The target is an outer membrane protein from Neisseriaceae.

Target sequence: MTHRLSQVLTSVLLLSGSLNAMAENMKFGYVNAARVYSESQTAQQIEQNLQKEFANQQQKINALQQENNQIREKLVSGSLKANDKQKLETKLVQNRMAVAKFLEDYNLRRNEEFAALQQNANAIVRRLAEQEHFDLIVQEAVFVRAQYDITERVIKLLDGR

Starting binder sequence: VPKYVKKRREWLGKNLRGLYFISEAMMASSNPKIRKLGSKHMVEVLQQMQELKEDAAAEEEDE

Computed backbone of the complex, before any changes:
Amino acid sequence: MTHRLSQVLTSVLLLSGSLNAMAENMKFGYVNAARVYSESQTAQQIEQNLQKEFANQQQKINALQQENNQIREKLVSGSLKANDKQKLETKLVQNRMAVAKFLEDYNLRRNEEFAALQQNANAIVRRLAEQEHFDLIVQEAVFVRAQYDITERVIKLLDGR
Amino acid sequence: VPKYVKKRREWLGKNLRGLYFISEAMMASSNPKIRKLGSKHMVEVLQQMQELKEDAAAEEEDE
Repeated sequence: MTHRLSQVLTSVLLLSGSLNAMAENMKFGYVNAARVYSESQTAQQIEQNLQKEFANQQQKINALQQENNQIREKLVSGSLKANDKQKLETKLVQNRMAVAKFLEDYNLRRNEEFAALQQNANAIVRRLAEQEHFDLIVQEAVFVRAQYDITERVIKLLDGR
Repeated sequence: VPKYVKKRREWLGKNLRGLYFISEAMMASSNPKIRKLGSKHMVEVLQQMQELKEDAAAEEEDE
């Protein structure tokens, strides 16, 4: 059906009145997805809630990193007996695994929250397209004039405003 | 780029730097098993640091 409109424009240039009116009334939109996911109050609240969720773990990780710095200094000194050196190296490995797991757990939770945000943003864009009769909404463009940019509107709707 | 995004990137970078220094210390171990594990972890952390740089560059390019 969209191909018919394109073909009609090619064939109907000789019927200039209606083609010109349709071209002027064609409604395009552009949504900058990166701005939606970084500038919305919803995205900021997700990040704040994640920081709260992981606050106690972060305190434990900070202590492990301070311990790791002390272990590294002792290992560089070269004054340790072999058994003591092995114990500190094992502790380094254990602490590294704990830090890596913390970052992995945080990233997993963040991905879950932002997947839900993405679904909500996509639903808003689709509703706007249907209600306001957008003919096309794109997320990638080399250039777009400001009049076509609906990013702020999507952000406001996402934030319940 | 919002301030909270920049703070999150700084926080992640700080944690990755911690992992980098641990991996470096493991690579200096006289224990060959610990050296191999340190080398594997160094490859992983350098990749994560590169991904963080690429994400930051992409966000600034859009601004």

All structures and binding outcomes described here were predicted by computation, not measured.

## Variant 1

Ser30→Glu, in the loop between the binder's helices, gave a predicted gain over the starting design. Serine had only grazed the target's Lys85 and Glu89, whereas the longer, negatively charged glutamate formed a salt bridge with Lys85. That pairing probably outweighed the packing lost between binder Trp11 and target Leu103. This variant became the reference.

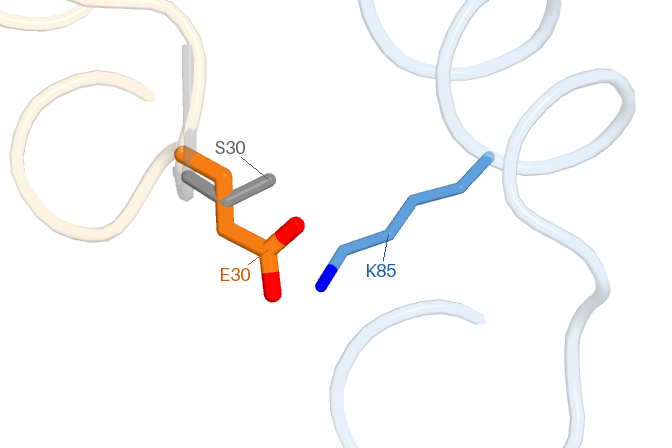
Ser30→Glu beside target Lys85, with the old side chain in gray, the new one in orange and the target in blue. Dashes in these pictures mark polar contacts in a single prediction; the text counts only contacts that most of the models share.

## Variant 2

Arg8→Ser and Ile22→Thr in the binder's first helix, with Val45→Glu in its second, were predicted to destabilize the complex greatly. No reliable binding arrangement emerged. In the reference, Arg8 had packed against target Glu47 and Arg110, Ile22 had rested on target Asn68, Leu92 and Arg96, and Val45 had just reached Arg96. Shorter side chains at 8 and 22 may have given up packing, but the mutations' effects could not be separated.

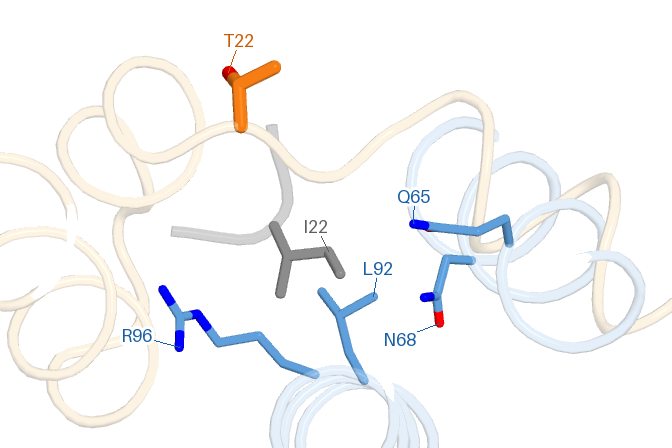
Ile22→Thr laid onto the reference pose, with target Gln65, Asn68, Leu92 and Arg96.

## Variant 3

A large predicted loss followed Ile22→Val, His41→Asn and Glu63→Asp, and the binder's placement became uncertain. Each mutation made a side chain smaller. His41, in the second helix, had hydrogen-bonded to and packed against target Arg96, which Ile22 also touched, while the terminal Glu63 had no lasting contact. Weaker packing around Arg96 was a plausible but untested cause.

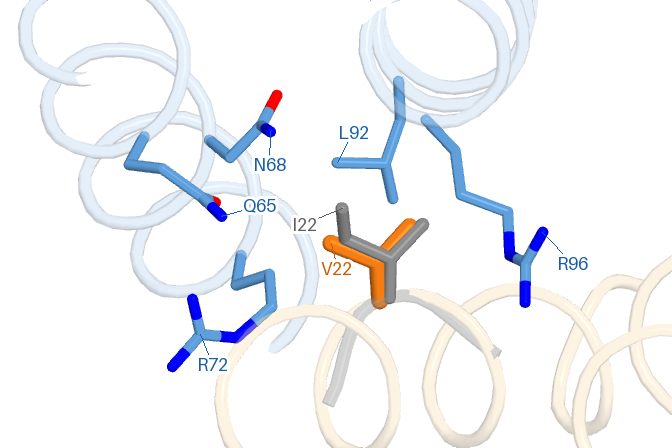
Ile22→Val laid onto the reference pose, with target Gln65, Asn68, Arg72, Leu92 and Arg96.

## Variant 4

Glu24→Ala, in the binder's first helix, was predicted to destabilize the complex severely. The model gave no dependable pose. Glu24 had made no persistent contact with the target, so the interface contacts did not explain the result.

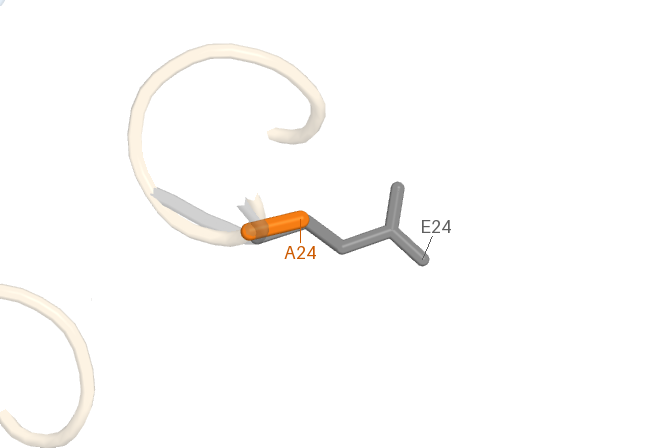
Glu24→Ala laid onto the reference pose, with no target residue near enough to be drawn.

## Variant 5

Tyr4→Ser, Gly18→Tyr and Ile22→Thr, all in the first helix, produced a large predicted loss. The binder could not be placed with confidence. Tyr4 had hydrogen-bonded to the backbone of target Ser38 and packed against Ser38, Ala43, Gln44 and Glu47, while Gly18 had only brushed target Gln65. The variant removed that aromatic ring, added bulk at 18 and shortened the side chain at 22, any of which could have mattered.

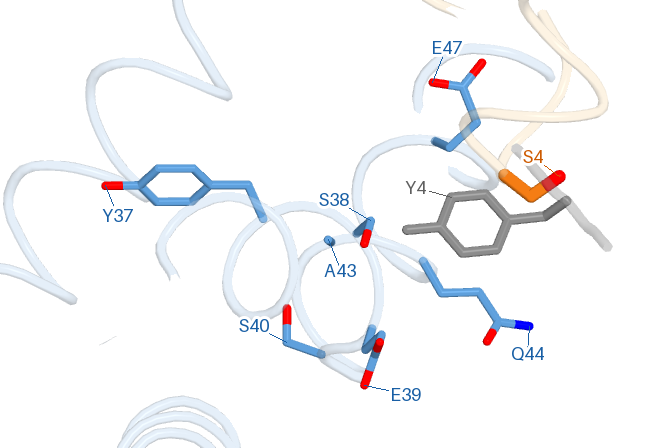
Tyr4→Ser laid onto the reference pose, with target residues including Ser38, Ala43, Gln44 and Glu47.

## Variant 6

Tyr4→His was predicted to destabilize the complex. Histidine kept the hydrogen bond to the target's Ser38 backbone and the packing on Gln44 and Glu47, but no longer packed on Ser38 or Ala43. Binder Arg8, Trp11 and Leu19 lost packing on target Glu47, Gln58 and Ala100, respectively, although Trp11 regained Leu103. The smaller ring may have seated the helix less well in this design.

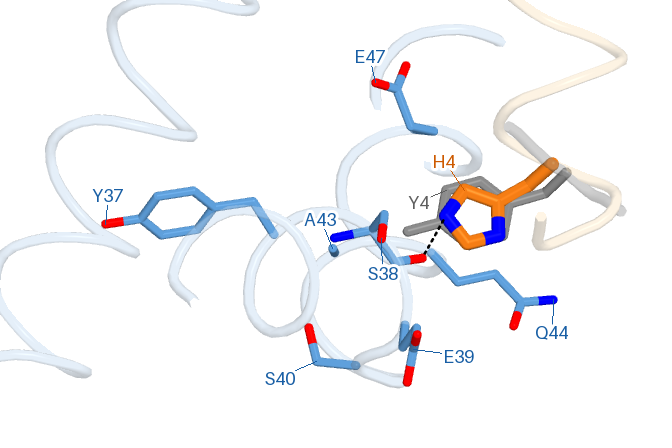
Tyr4→His with target residues including Ser38, Ala43, Gln44 and Glu47.

## Variant 7

Trp11→Phe, in the first helix, brought a large predicted loss. Phenylalanine still packed against target Gln58, Phe102 and Tyr106, but lacked the ring NH through which tryptophan could hydrogen-bond to Gln58. Elsewhere, binder Ser23 lost its hydrogen bond to target Arg96, and binder Pro2 left target Ser38. In this background the cost may have come from both the missing bond and the more distant changes.

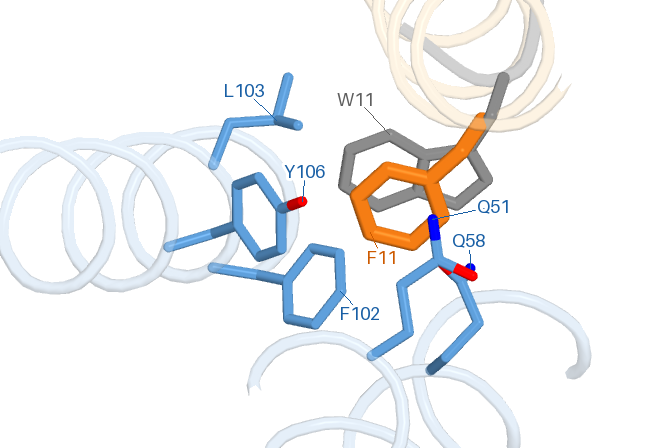
Trp11→Phe with target Gln51, Gln58, Phe102, Leu103 and Tyr106.

## Variant 8

On its own, Tyr4→Ser was predicted to destabilize the complex sharply. No trustworthy pose remained, so this mutation was sufficient for a loss like that of variant 5. Serine retained a hydroxyl, but probably lacked the reach and surface to replace tyrosine across target Ser38, Ala43, Gln44 and Glu47.

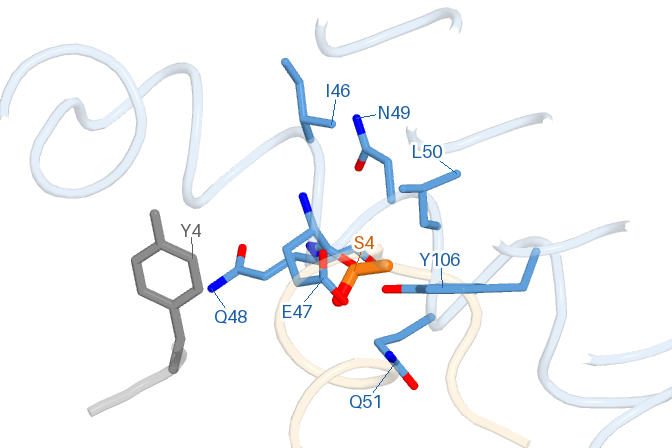
Tyr4→Ser laid onto the reference pose, with target residues including Glu47, Gln48, Gln51 and Tyr106.

## Variant 9

Phe21→Leu and Ser23→His in the first helix, with Ser29→Asn in the loop, left predicted binding essentially unchanged. Leucine packed on target Arg72 as phenylalanine had. His23 traded serine's hydrogen bond to target Arg96 for packing, and Asn29 kept the hydrogen bond to target Glu89 while also packing against it. Binder Met26 moved from target Val93 to Arg96, Leu16 gained target Leu103, and Pro2 lost target Ser38. These exchanges seemed to balance, and variant 1 stayed the reference.

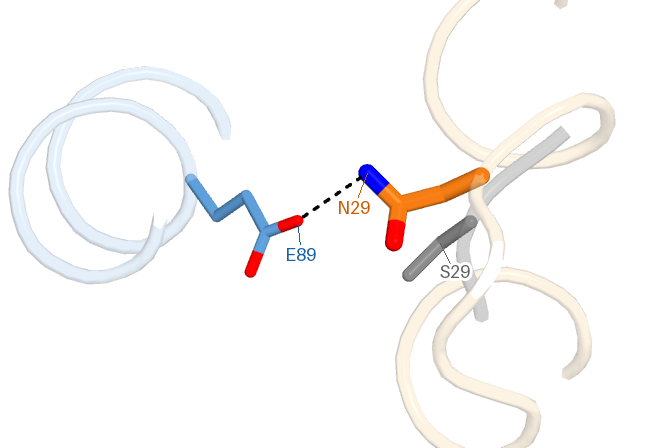
Ser29→Asn with target Glu89.

## Variant 10

For Arg8→Asp, the outcome was a large predicted loss. The binder had no well-defined position on the target. Arginine had packed against target Glu47 and Arg110, despite sharing the latter's charge. Aspartate removed that repulsion, but was probably too short to preserve the packing and may have been repelled by Glu47 instead.

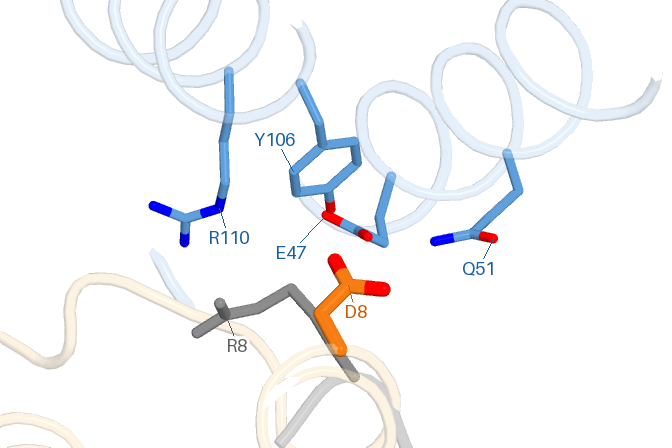
Arg8→Asp laid onto the reference pose, with target Glu47, Gln51, Tyr106 and Arg110.

## Variant 11

Together, Arg8→Phe, Ile22→Asp and His41→Phe were predicted to stabilize the complex. Phe8 kept the packing on target Glu47 and Arg110, added Tyr106, and placed no positive charge beside Arg110. Asp22 gave up target Leu92 but stayed against Asn68 and Arg96, gaining a hydrogen bond to Asn68 and a salt bridge with Arg72. Phe41 lost histidine's hydrogen bond to target Arg96 but packed on both Arg96 and Met97.

Elsewhere, binder Tyr4 now hydrogen-bonded to the backbone of target Tyr37, Asn15 hydrogen-bonded to target Gln65, and Trp11 again packed on target Leu103. Better charge matching and broader aromatic packing could both have helped, and no single mutation could be credited. All three were carried forward in the new reference.

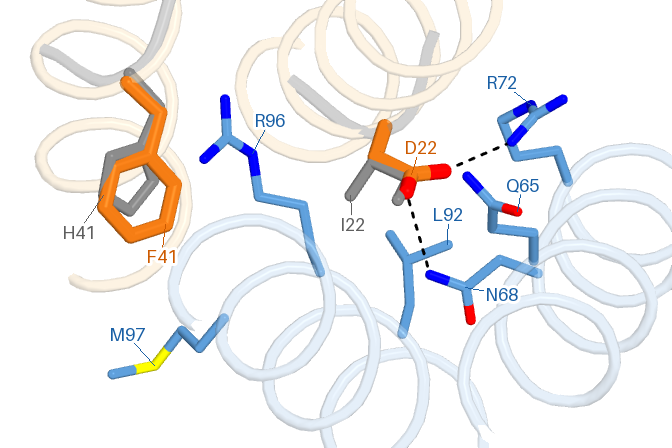
Ile22→Asp and His41→Phe with target Gln65, Asn68, Arg72, Leu92, Arg96 and Met97.

## Variant 12

Trp11→Phe, Leu12→Gln and Asn15→Ile, all in the first helix, made no appreciable difference to predicted binding. Phe11 lost the hydrogen bond to target Gln58 and the packing on Leu103. Gln12, replacing a leucine that had skimmed Leu103, hydrogen-bonded to target Asn107. Ile15 packed on target Phe102 and Leu103 and bonded to Gln65 through its own backbone, while binder Leu16 also reached Leu103. These contacts, or the changed reference, may explain why Phe11 was tolerated here but not in variant 7.

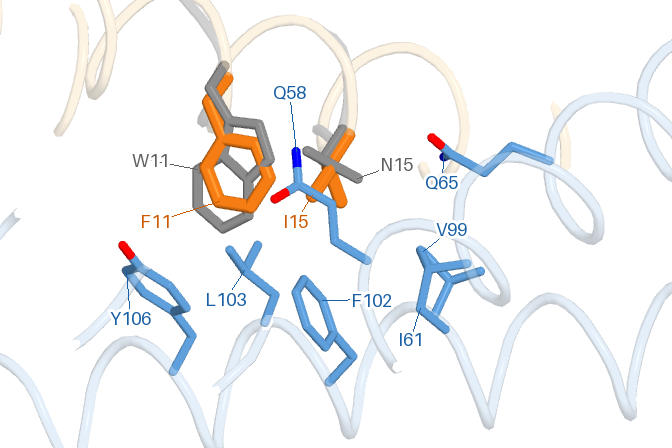
Trp11→Phe and Asn15→Ile with target residues including Gln58, Gln65, Phe102, Leu103 and Tyr106.

## Variant 13

Asn15→Leu, Glu30→Leu and Leu37→Phe were predicted to destabilize the complex heavily. No convincing pose was found. Leucine side chains could supply neither Asn15's hydrogen bond to target Gln65 nor Glu30's salt bridge with target Lys85. Position 37, in the second helix, had only lightly touched target Val93 and now carried more bulk. Since isoleucine had been tolerated at 15, hydrophobicity there was an unlikely explanation by itself.

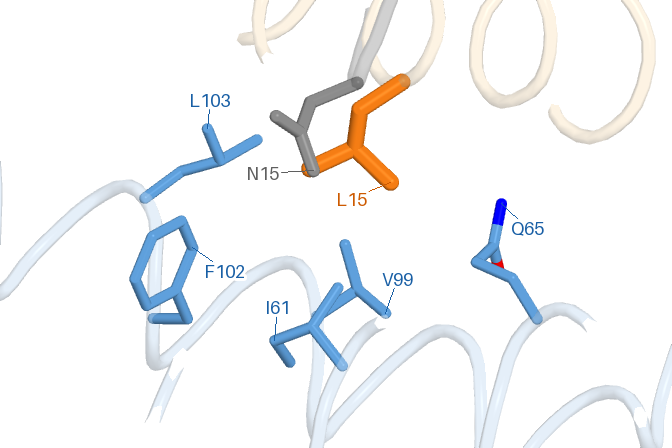
Asn15→Leu with target Ile61, Gln65, Val99, Phe102 and Leu103.

## Variant 14

Leu12→Gln alone was predicted to be about neutral. A faint contact with target Leu103 gave way to a faint one with Asn107, without the hydrogen bond seen in variant 12. Binder Arg9 also came near the like-charged target Arg110. Position 12 appeared to lie at the margin of the interface.

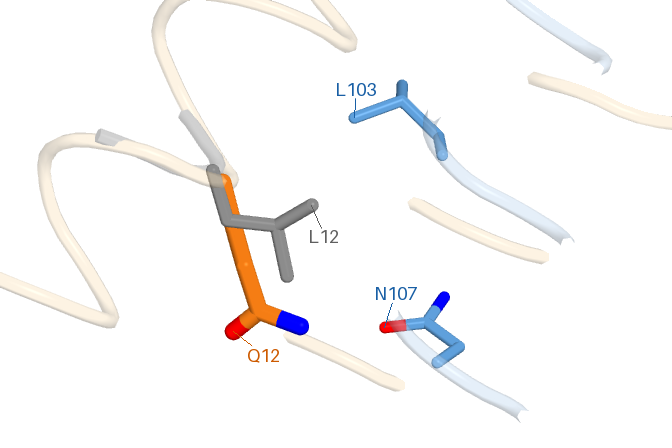
Leu12→Gln with target Leu103 and Asn107.

## Variant 15

With Gly18→Gln, the predicted stability of the complex held about steady. Glycine had scarcely touched target Arg72, and glutamine packed against target Gln65. There was apparently room for a flexible side chain, but the added contact brought no clear benefit. Variant 11 remained the reference.

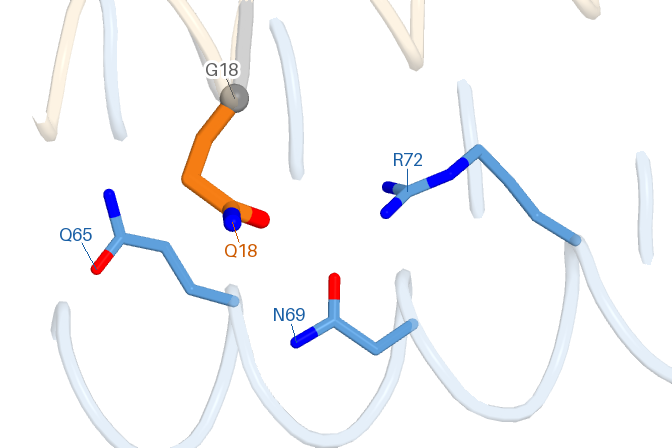
Gly18→Gln with target Gln65, Asn69 and Arg72.

## Variant 16

Ser23→His by itself caused a large predicted loss. The binder's pose became unreliable, and serine's hydroxyl was no longer available to hydrogen-bond to target Arg96. Histidine had been tolerated in variant 9, with different accompanying mutations and before Asp22 and Phe41 were introduced. Its bulk may have been harder to accommodate with those residues also against Arg96.

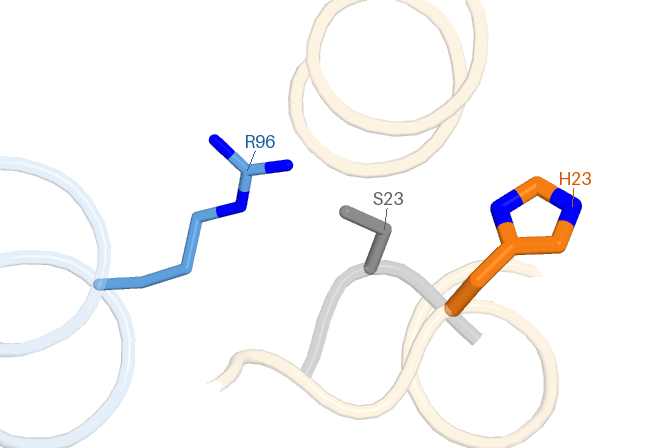
Ser23→His laid onto the reference pose, with target Arg96.

## Variant 17

Tyr4→His and Asn15→Ile, with Ile34→Val in the second helix, gave neither a clear predicted gain nor a loss. The pose shifted. His4 packed on target Gln48, giving up tyrosine's backbone hydrogen bond and former packing. Ile15 packed on target Ile61, Gln65 and Leu103, with a backbone hydrogen bond to Gln65, and position 34 stayed peripheral near target Glu89. Binder Pro2 moved from target Ser38 to Gln48, Val5 gained Glu47 and Gln48, and Phe8 left Glu47 and Arg110. The new contacts may have offset the cost that His4 carried in variant 6.

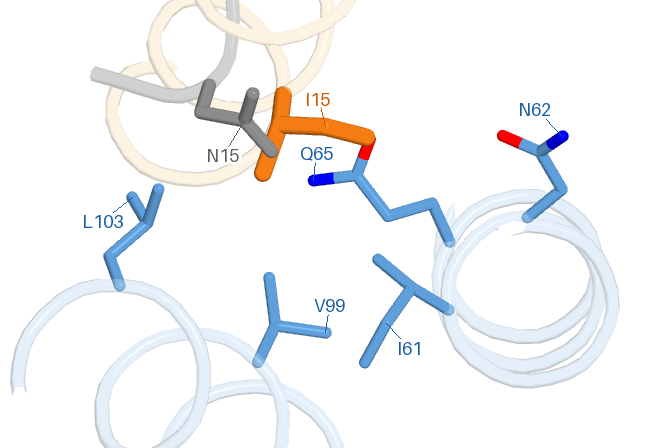
Asn15→Ile with target Ile61, Asn62, Gln65, Val99 and Leu103.

## Variant 18

Glu30→Lys, Phe41→Arg and Glu59→Arg led to a large predicted loss. The binder adopted a different pose. Lys30 had no stable contact in place of the salt bridge with target Lys85, and Arg41 only grazed target Ala100 where phenylalanine had packed on Arg96 and Met97. Late in the second helix, Glu59 had just brushed target Ser38; Arg59 hydrogen-bonded to the Tyr37 and Ser38 backbones and formed a salt bridge with Glu47. Those bonds did not make up the loss, perhaps because positions 30 and 41 now brought positive charges to positively charged target sites.

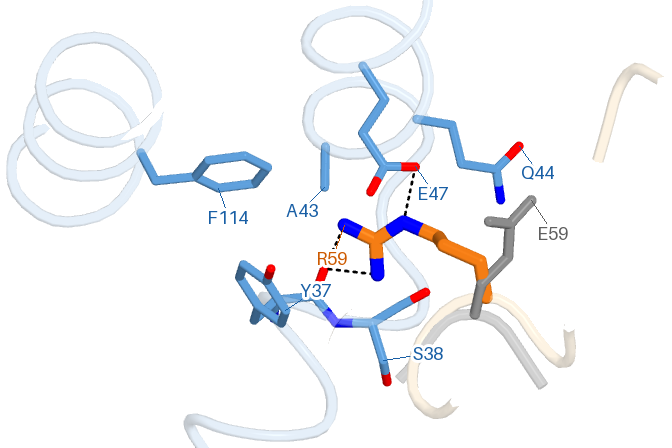
Glu59→Arg, with the old binder laid onto the new pose, near target residues including Tyr37, Ser38 and Glu47.

## The final design

Variant 11 was the best design overall, with a confidently modelled interface and a large predicted gain over the start. It carried Arg8→Phe, Ile22→Asp, Ser30→Glu and His41→Phe.

Final binder sequence: VPKYVKKFREWLGKNLRGLYFDSEAMMASENPKIRKLGSKFMVEVLQQMQELKEDAAAEEEDE

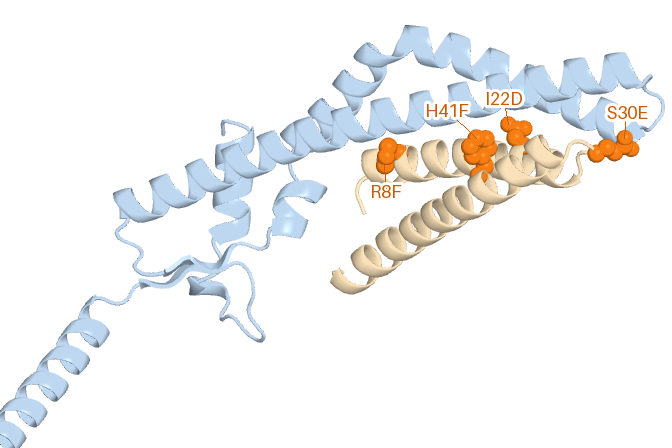
The whole final complex, with the target in pale blue, the binder in pale orange and the side chains that differ from the start as orange spheres.

## What the target wants

The predictions favored large aromatic side chains early in the binder's first helix: Tyr4 against target Ala43, Gln44 and Glu47, Phe8 against Glu47, Tyr106 and Arg110, and Trp11 against Gln58, Phe102, Leu103 and Tyr106. Binder position 15, beside target Gln65 and Leu103, accepted asparagine or, in combinations, isoleucine.

Around target Arg96, the favored design combined hydrophobic packing from binder Leu19 and Phe41 with a hydrogen bond from the small Ser23. It matched target Arg72 and Lys85 with acidic binder residues, Asp22 and Glu30, and paired binder Ser29 with target Glu89. Of the four retained mutations, only Ser30→Glu was tested alone.

The predictions disfavored serine at binder position 4, aspartate at 8, alanine at 24, and a combination placing positive charges at 30 and 41. His4, Phe11 and His23 were each predicted to destabilize the complex when introduced alone, and were tolerated only alongside other mutations. Glutamine at 12 or 18 made little predicted difference.